User: The target is a DUF302 domain-containing protein from Bacillota.

Target sequence: MAELDYTVATDKPVDEAIQALQSALAERKFSALWHLHVNEKLREKGFHLEPDFHIFEVCNPAKAKQALETDQKVGYLLPCKIVVYSDRNDGNRTKIGLLRPQTLIGLLDDERFRDLANEVEQELRAVVDAAAR

Starting binder: NNSSSEGLTPEEQLRSDQEFAARLYALAAQDAIIIYLTERKLNASDDPEKRKKYQDMIDALQEKKDGYLAIAKIIVDSIN

In silico complex, binder last:
Amino acid sequence: MAELDYTVATDKPVDEAIQALQSALAERKFSALWHLHVNEKLREKGFHLEPDFHIFEVCNPAKAKQALETDQKVGYLLPCKIVVYSDRNDGNRTKIGLLRPQTLIGLLDDERFRDLANEVEQELRAVVDAAAR
Amino acid sequence: NNSSSEGLTPEEQLRSDQEFAARLYALAAQDAIIIYLTERKLNASDDPEKRKKYQDMIDALQEKKDGYLAIAKIIVDSIN
């Protein structure tokens, strides 16, 4: 479990966690390229889905450029994903999670990415931690 | 910029639905690629502990991929 993702809980409701996440992303020069509010879309189609679930695809353009210049194959693993949801299996607590860049980029077995993957993971963990605080 | 959920024109609603489904398909495709890369690591490893770890990752990613595709199907079916 800890190998694939980094997930934290917060006492904030989902909408406040999202606002904090967006602020923390901007402070570290990450852009949210896409924001998918799954529950809202399904409700438009006449479906009721509980838990509230949000997917963010996020990118730091300078880091993405650096990665692609190292080897374009890293493009299979971009952009990074962050999810925010209400966890029914944990008392509807708000969870903020990311897929770990160190784990995903490590699948390429390419030491040229080691420092970049570590930097990106440290930055995204800080973003998630700040959003949760 | 999220505008409040005001009445979209039929064309705007269609575009919104198509873009949402397209993003879900892209997420599923990315998970499929990550699964492929992880399967290569699994098949190259003799260590039972590493093999279990890679298999657990594959199983989790397959569940996520299937979830994205199921939601995308709901949206696509509603467009007609």

Every structure and binding outcome here is computed, not measured.

The first candidate is A60V, in the binder's second helix, where Ala60 grazes target Leu4. Does it disrupt association?

Model: No, predicted association is essentially unaffected. The larger valine rests against target Met1 and Leu4, but without evident benefit, so the starting design remains the current lead.

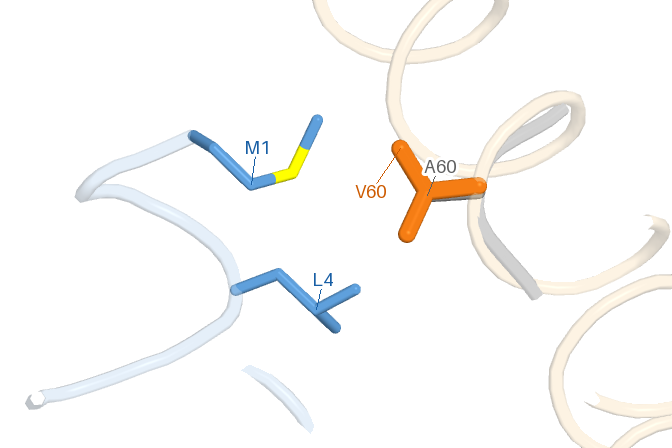
A60V near target Met1 and Leu4, with the old side chain gray, the new one orange and target residues blue. Dashes in these pictures mark polar contacts in a single prediction; some don't hold up in repeat predictions, and the text doesn't count them.

User: Ile34, in the first helix, lies against target Leu77 and Leu104, while Met57, in the second, meets target Thr103. Does the I34E/M57H variant bind more tightly than the current lead?

Model: No, it is predicted to bind far less tightly and is dropped. Its placement is too uncertain to describe contacts. Burying a charge among leucines is plausibly costly, though the histidine may contribute.

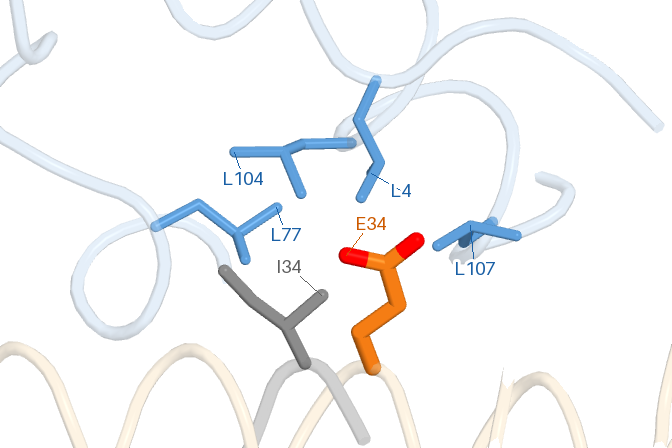
I34E with target Leu4, Leu77, Leu104 and Leu107.

User: Neither Ala22 in the first helix nor Lys64 in the second consistently touches the target. Would A22G with K64A strengthen the grip?

Model: Yes, predicted binding strengthens, and this becomes the current lead. Neither new residue makes steady contact, but binder Leu24 now meets target Leu36, Met57 reaches target Leu4, and Tyr68 hydrogen-bonds to target Lys81. The helices may settle differently, though neither substitution can be credited alone.

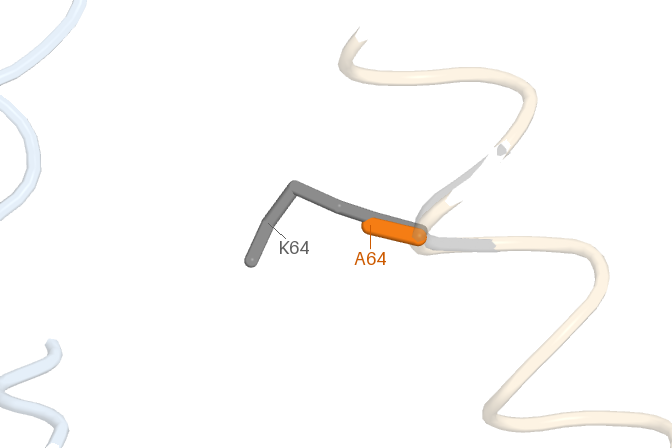
K64A, with no target residue close enough to draw.

User: Binder Leu24 sits against target Leu36, and Lys53 brushes target Glu3. True or false: L24H with K53F would favor binding.

Model: False; the pair strongly disfavors predicted binding and is discarded. Phe53 meets target Ala2 and Glu3, but His24 only skims target Leu36 and Val38. Contacts with target His37, Glu44 and Ile55 disappear elsewhere. Histidine may suit this greasy patch poorly, although its effect is not isolated.

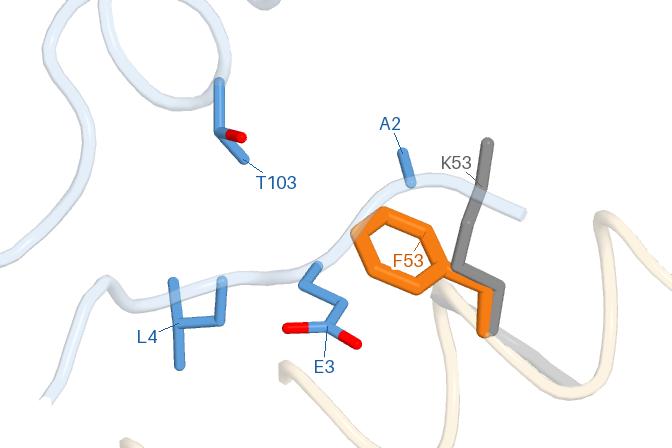
K53F with target Ala2, Glu3, Leu4 and Thr103.

User: In the second helix, Leu61 touches target Leu4 and Ile75 touches target Lys41. Does L61Y with I75R disrupt association?

Model: Yes, predicted association suffers badly, with no reliable placement, so both are dropped. Tyrosine might crowd the leucine, or arginine might repel the lysine.

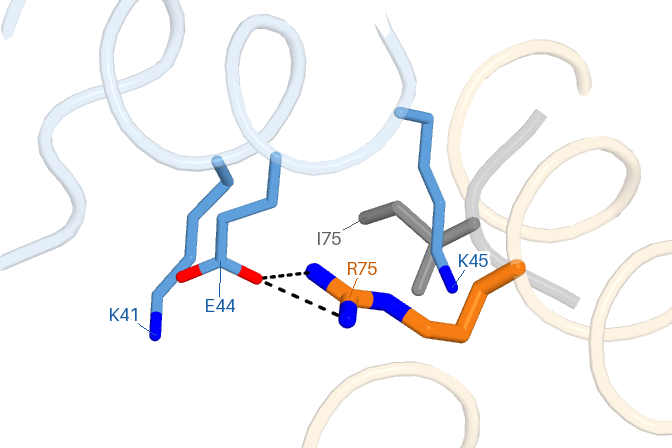
I75R with target Lys41, Glu44 and Lys45.

User: Binder Gln30 hydrogen-bonds to the backbone of target Leu77, and Met57 contacts target Glu3, Leu4 and Thr103. Does the Q30V/M57Y variant bind more tightly?

Model: No, about as tightly in the predictions, so the current lead stays. Val30 gives up the hydrogen bond and just grazes target Tyr76. Tyr57 keeps methionine's partners and bonds to the backbone of target Ala2. Loss and gain may cancel, or both may be minor.

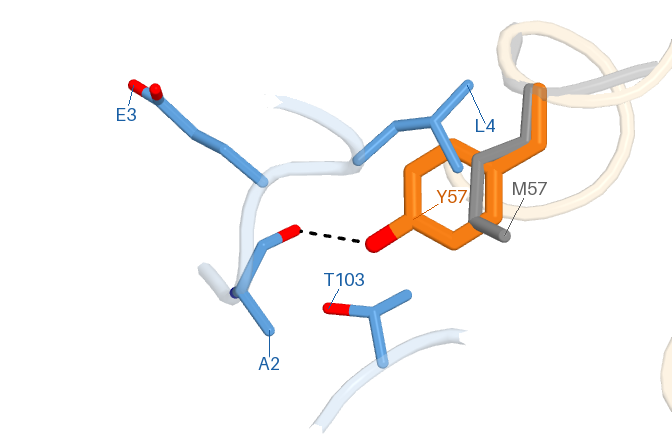
M57Y with target Ala2, Glu3, Leu4 and Thr103.

User: The binder's own Lys41 leans on target Leu107 and forms a salt bridge with target Asp109. Would K41R strengthen the grip?

Model: No, predicted binding stays roughly where it was, and lysine is retained. Arginine trades those contacts for a hydrogen bond to the backbone of target Gly106, apparently an even exchange.

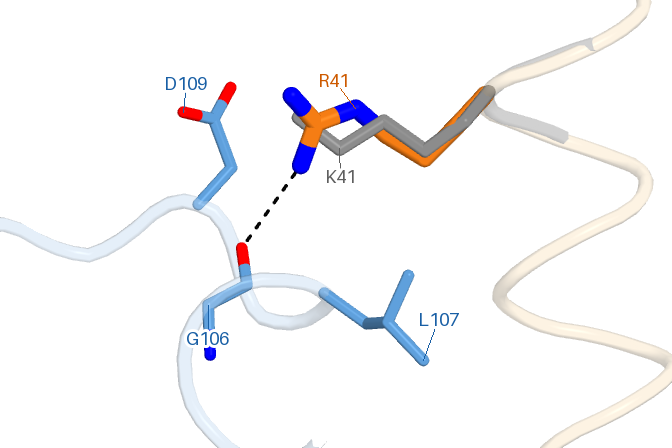
K41R with target Gly106, Leu107 and Asp109.

User: Ser16, in the first helix, hydrogen-bonds to target Lys41. True or false: S16D would favor binding.

Model: False; predicted binding is about the same, so serine stays. Aspartate forms a salt bridge with that lysine but sits near target Glu44, which loses its hydrogen bond to binder Gln13. Repulsion may offset the attraction.

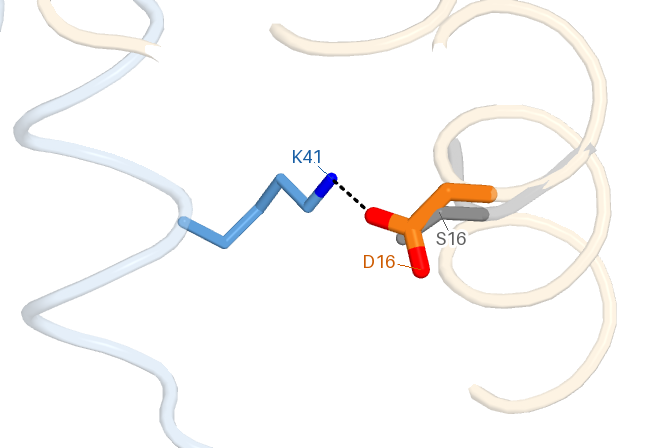
S16D with target Lys41.

User: Binder Asp31 forms a salt bridge with target Lys81. Does D31L disrupt association?

Model: No, predicted association hardly changes, and the current lead stands. Leucine only brushes target Leu99, and the contacts from binder Leu24 to target Leu36, Met57 to target Thr103 and Tyr68 to target Lys81 lapse. The contacts do not explain this tolerance.

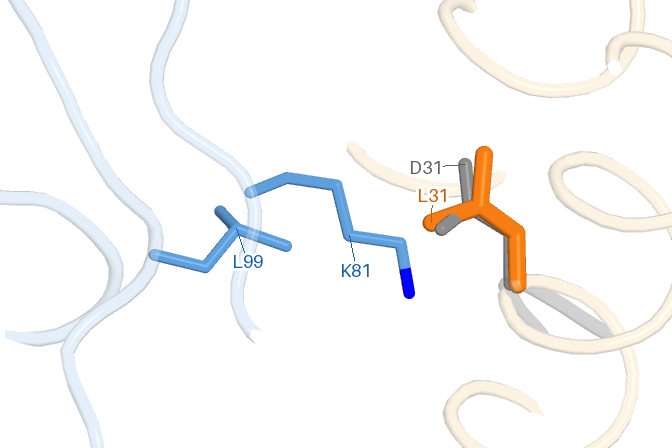
D31L with target Lys81 and Leu99.

User: Binder Arg23 lies along target Trp34 and Leu36 and pairs with target Glu57. Binder Tyr68 touches target Ile55 and hydrogen-bonds to target Lys81. Does the R23K/Y68F variant bind more tightly?

Model: No, about as tightly by prediction, and it is not kept. Both polar links vanish while the nonpolar contacts survive, suggesting that packing matters more at these positions.

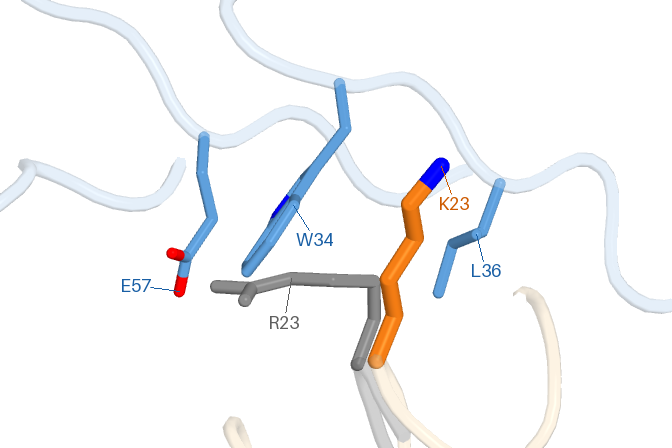
R23K with target Trp34, Leu36 and Glu57.

User: Ser78, near the binder's end, touches and hydrogen-bonds to target Lys45. Would S78A strengthen the grip?

Model: No, modelled binding stays about level, so serine remains. Alanine keeps the contact without the hydrogen bond, which is probably worth little where water can compete.

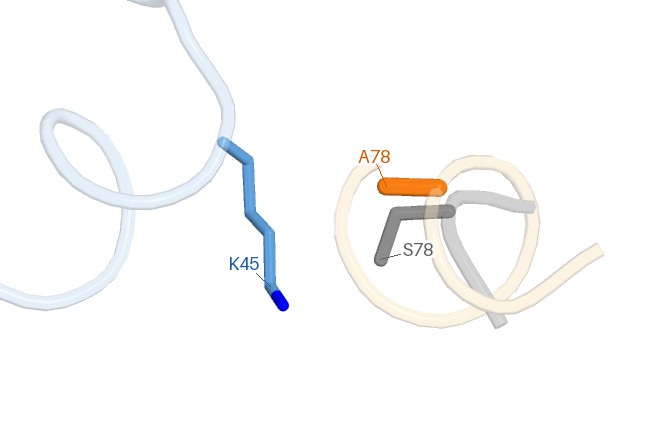
S78A with target Lys45.

User: Leu27, midway along the first helix, rests on target Ile55, Glu57 and Lys81. True or false: L27I would favor binding.

Model: True, in the predictions, and it joins A22G and K64A in the current lead. Isoleucine keeps the same partners. Binder Gln30 now nestles against target Leu77 and hydrogen-bonds to the backbone of target Pro79, while Tyr68 loses its bond to target Lys81. Branching nearer the backbone may seat the helix better on these strands.

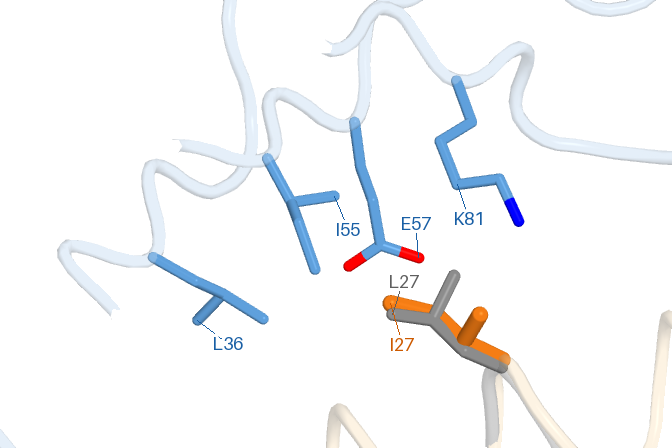
L27I with target Leu36, Ile55, Glu57 and Lys81.

User: Binder Ser16 still hydrogen-bonds to target Lys41. Does S16D disrupt association in this background?

Model: No, predicted association is again about unchanged, and serine stays. The salt bridge to target Lys41 returns, probably offset by the like charge of target Glu44.

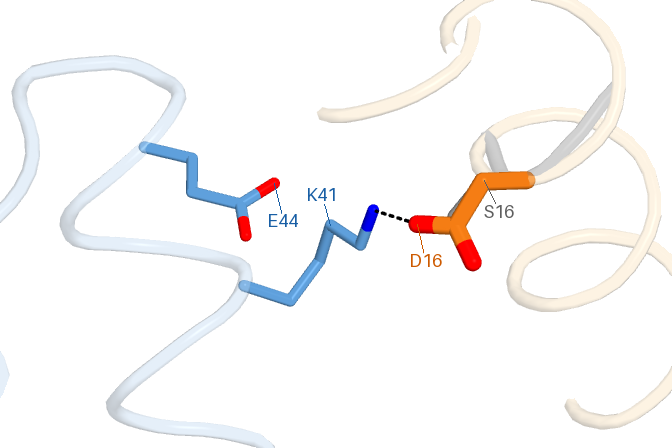
S16D with target Lys41 and Glu44.

User: In the first helix, Thr38 skims target Leu107 and Asn43 has no lasting target contact. Does the T38S/N43K variant bind more tightly?

Model: No, about as tightly in the model, so neither is kept. Ser38 skims the same leucine and Lys43 finds no steady partner, so both positions seem peripheral.

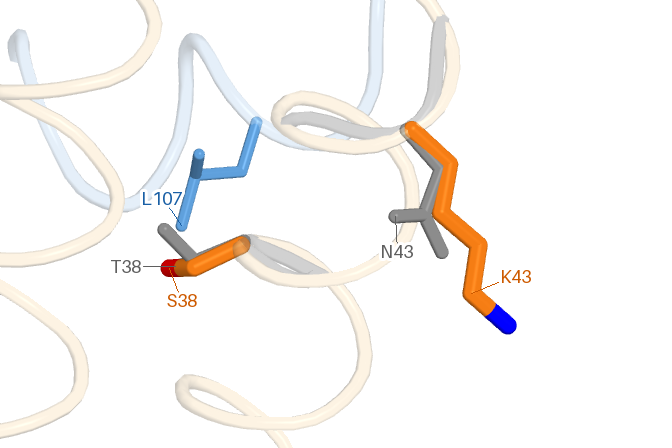
T38S and N43K with target Leu107.

User: Binder Asp17 forms salt bridges with target Lys41 and Lys45, close to target Glu44. Binder Leu24 now only grazes target Leu36 and Ile55. Would D17W with L24W strengthen the grip?

Model: No, the predicted grip weakens greatly, and the pair is dropped. Trp17 lies against target Lys41, Leu42 and Lys45 without salt bridges, and Trp24 presses on target Leu36 and Ile55. Binder Gln30 swaps its bond to target Leu77 for one to target Glu57, which parts from binder Arg23. Binder Phe20 leaves target His37. Lost charge pairing and added bulk could both contribute.

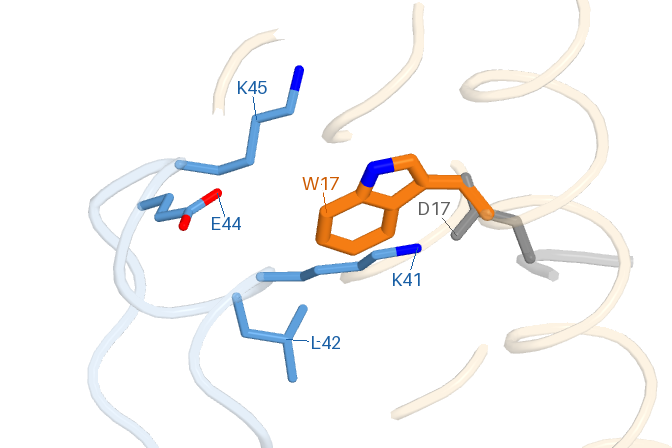
D17W with target Lys41, Leu42, Glu44 and Lys45.

User: Binder Asp17 pairs with those two lysines, and Met57 touches target Leu4 and Thr103. True or false: D17W with M57R would favor binding.

Model: False; predicted binding is far poorer, so the current lead stands. Trp17 hydrogen-bonds to target Glu44 and touches target Lys45, while Arg57 makes only glancing contacts. Binder Gln30 gains a bond to the backbone of target Leu78, but Phe20 and Arg23 suffer the same losses as before, and Ile27 leaves target Lys81. Two large drops sharing D17W suggest that the aspartate matters, though it is never changed alone.

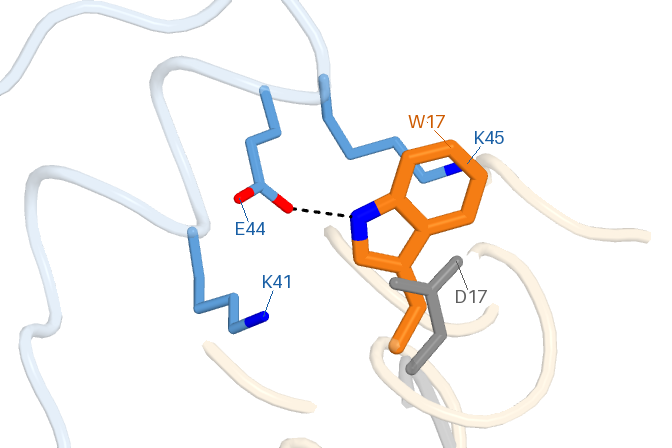
D17W with target Lys41, Glu44 and Lys45.

User: Which design is best overall?

Model: The one carrying A22G, L27I and K64A. It is predicted to bind far better than the start, with a confidently modelled interface.

Final binder: NNSSSEGLTPEEQLRSDQEFAGRLYAIAAQDAIIIYLTERKLNASDDPEKRKKYQDMIDALQEAKDGYLAIAKIIVDSIN

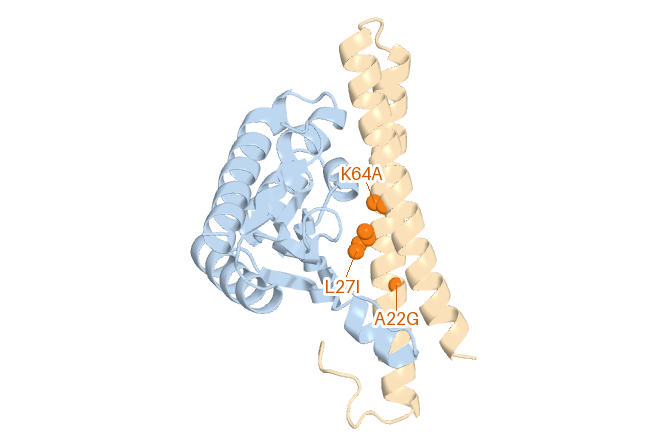
The final complex, with the target pale blue, the binder pale orange and side chains that differ from the start as orange spheres.

User: What does this target want from a binder?

Model: The predictions favor a largely nonpolar face. On the binder's first helix, Phe20 covers target Leu36 and Val38, Ile27 outperforms leucine against target Ile55, and Ile33, Ile34 and Leu37 meet target Tyr76, Leu77, Leu104 and Leu107. On the second, Met57 and Leu61 cover target Leu4, an aromatic ring at 68 meets target Ile55, and Ile71, Ile74 and Ile75 line target Val38, Lys41, Leu42 and Phe47. Several of these roles rest on modelled contacts alone.

They also favor keeping binder Asp17 between target Lys41 and Lys45, and the small Gly22 and Ala64 together. Polar contacts from binder positions 16, 23, 30, 31, 41, 68 and 78 appear replaceable.

Judging only from paired substitutions, the predictions argue against tryptophan at binder position 17, histidine or tryptophan at 24, charge at 34 or 75, histidine or arginine at 57, phenylalanine at 53 and tyrosine at 61.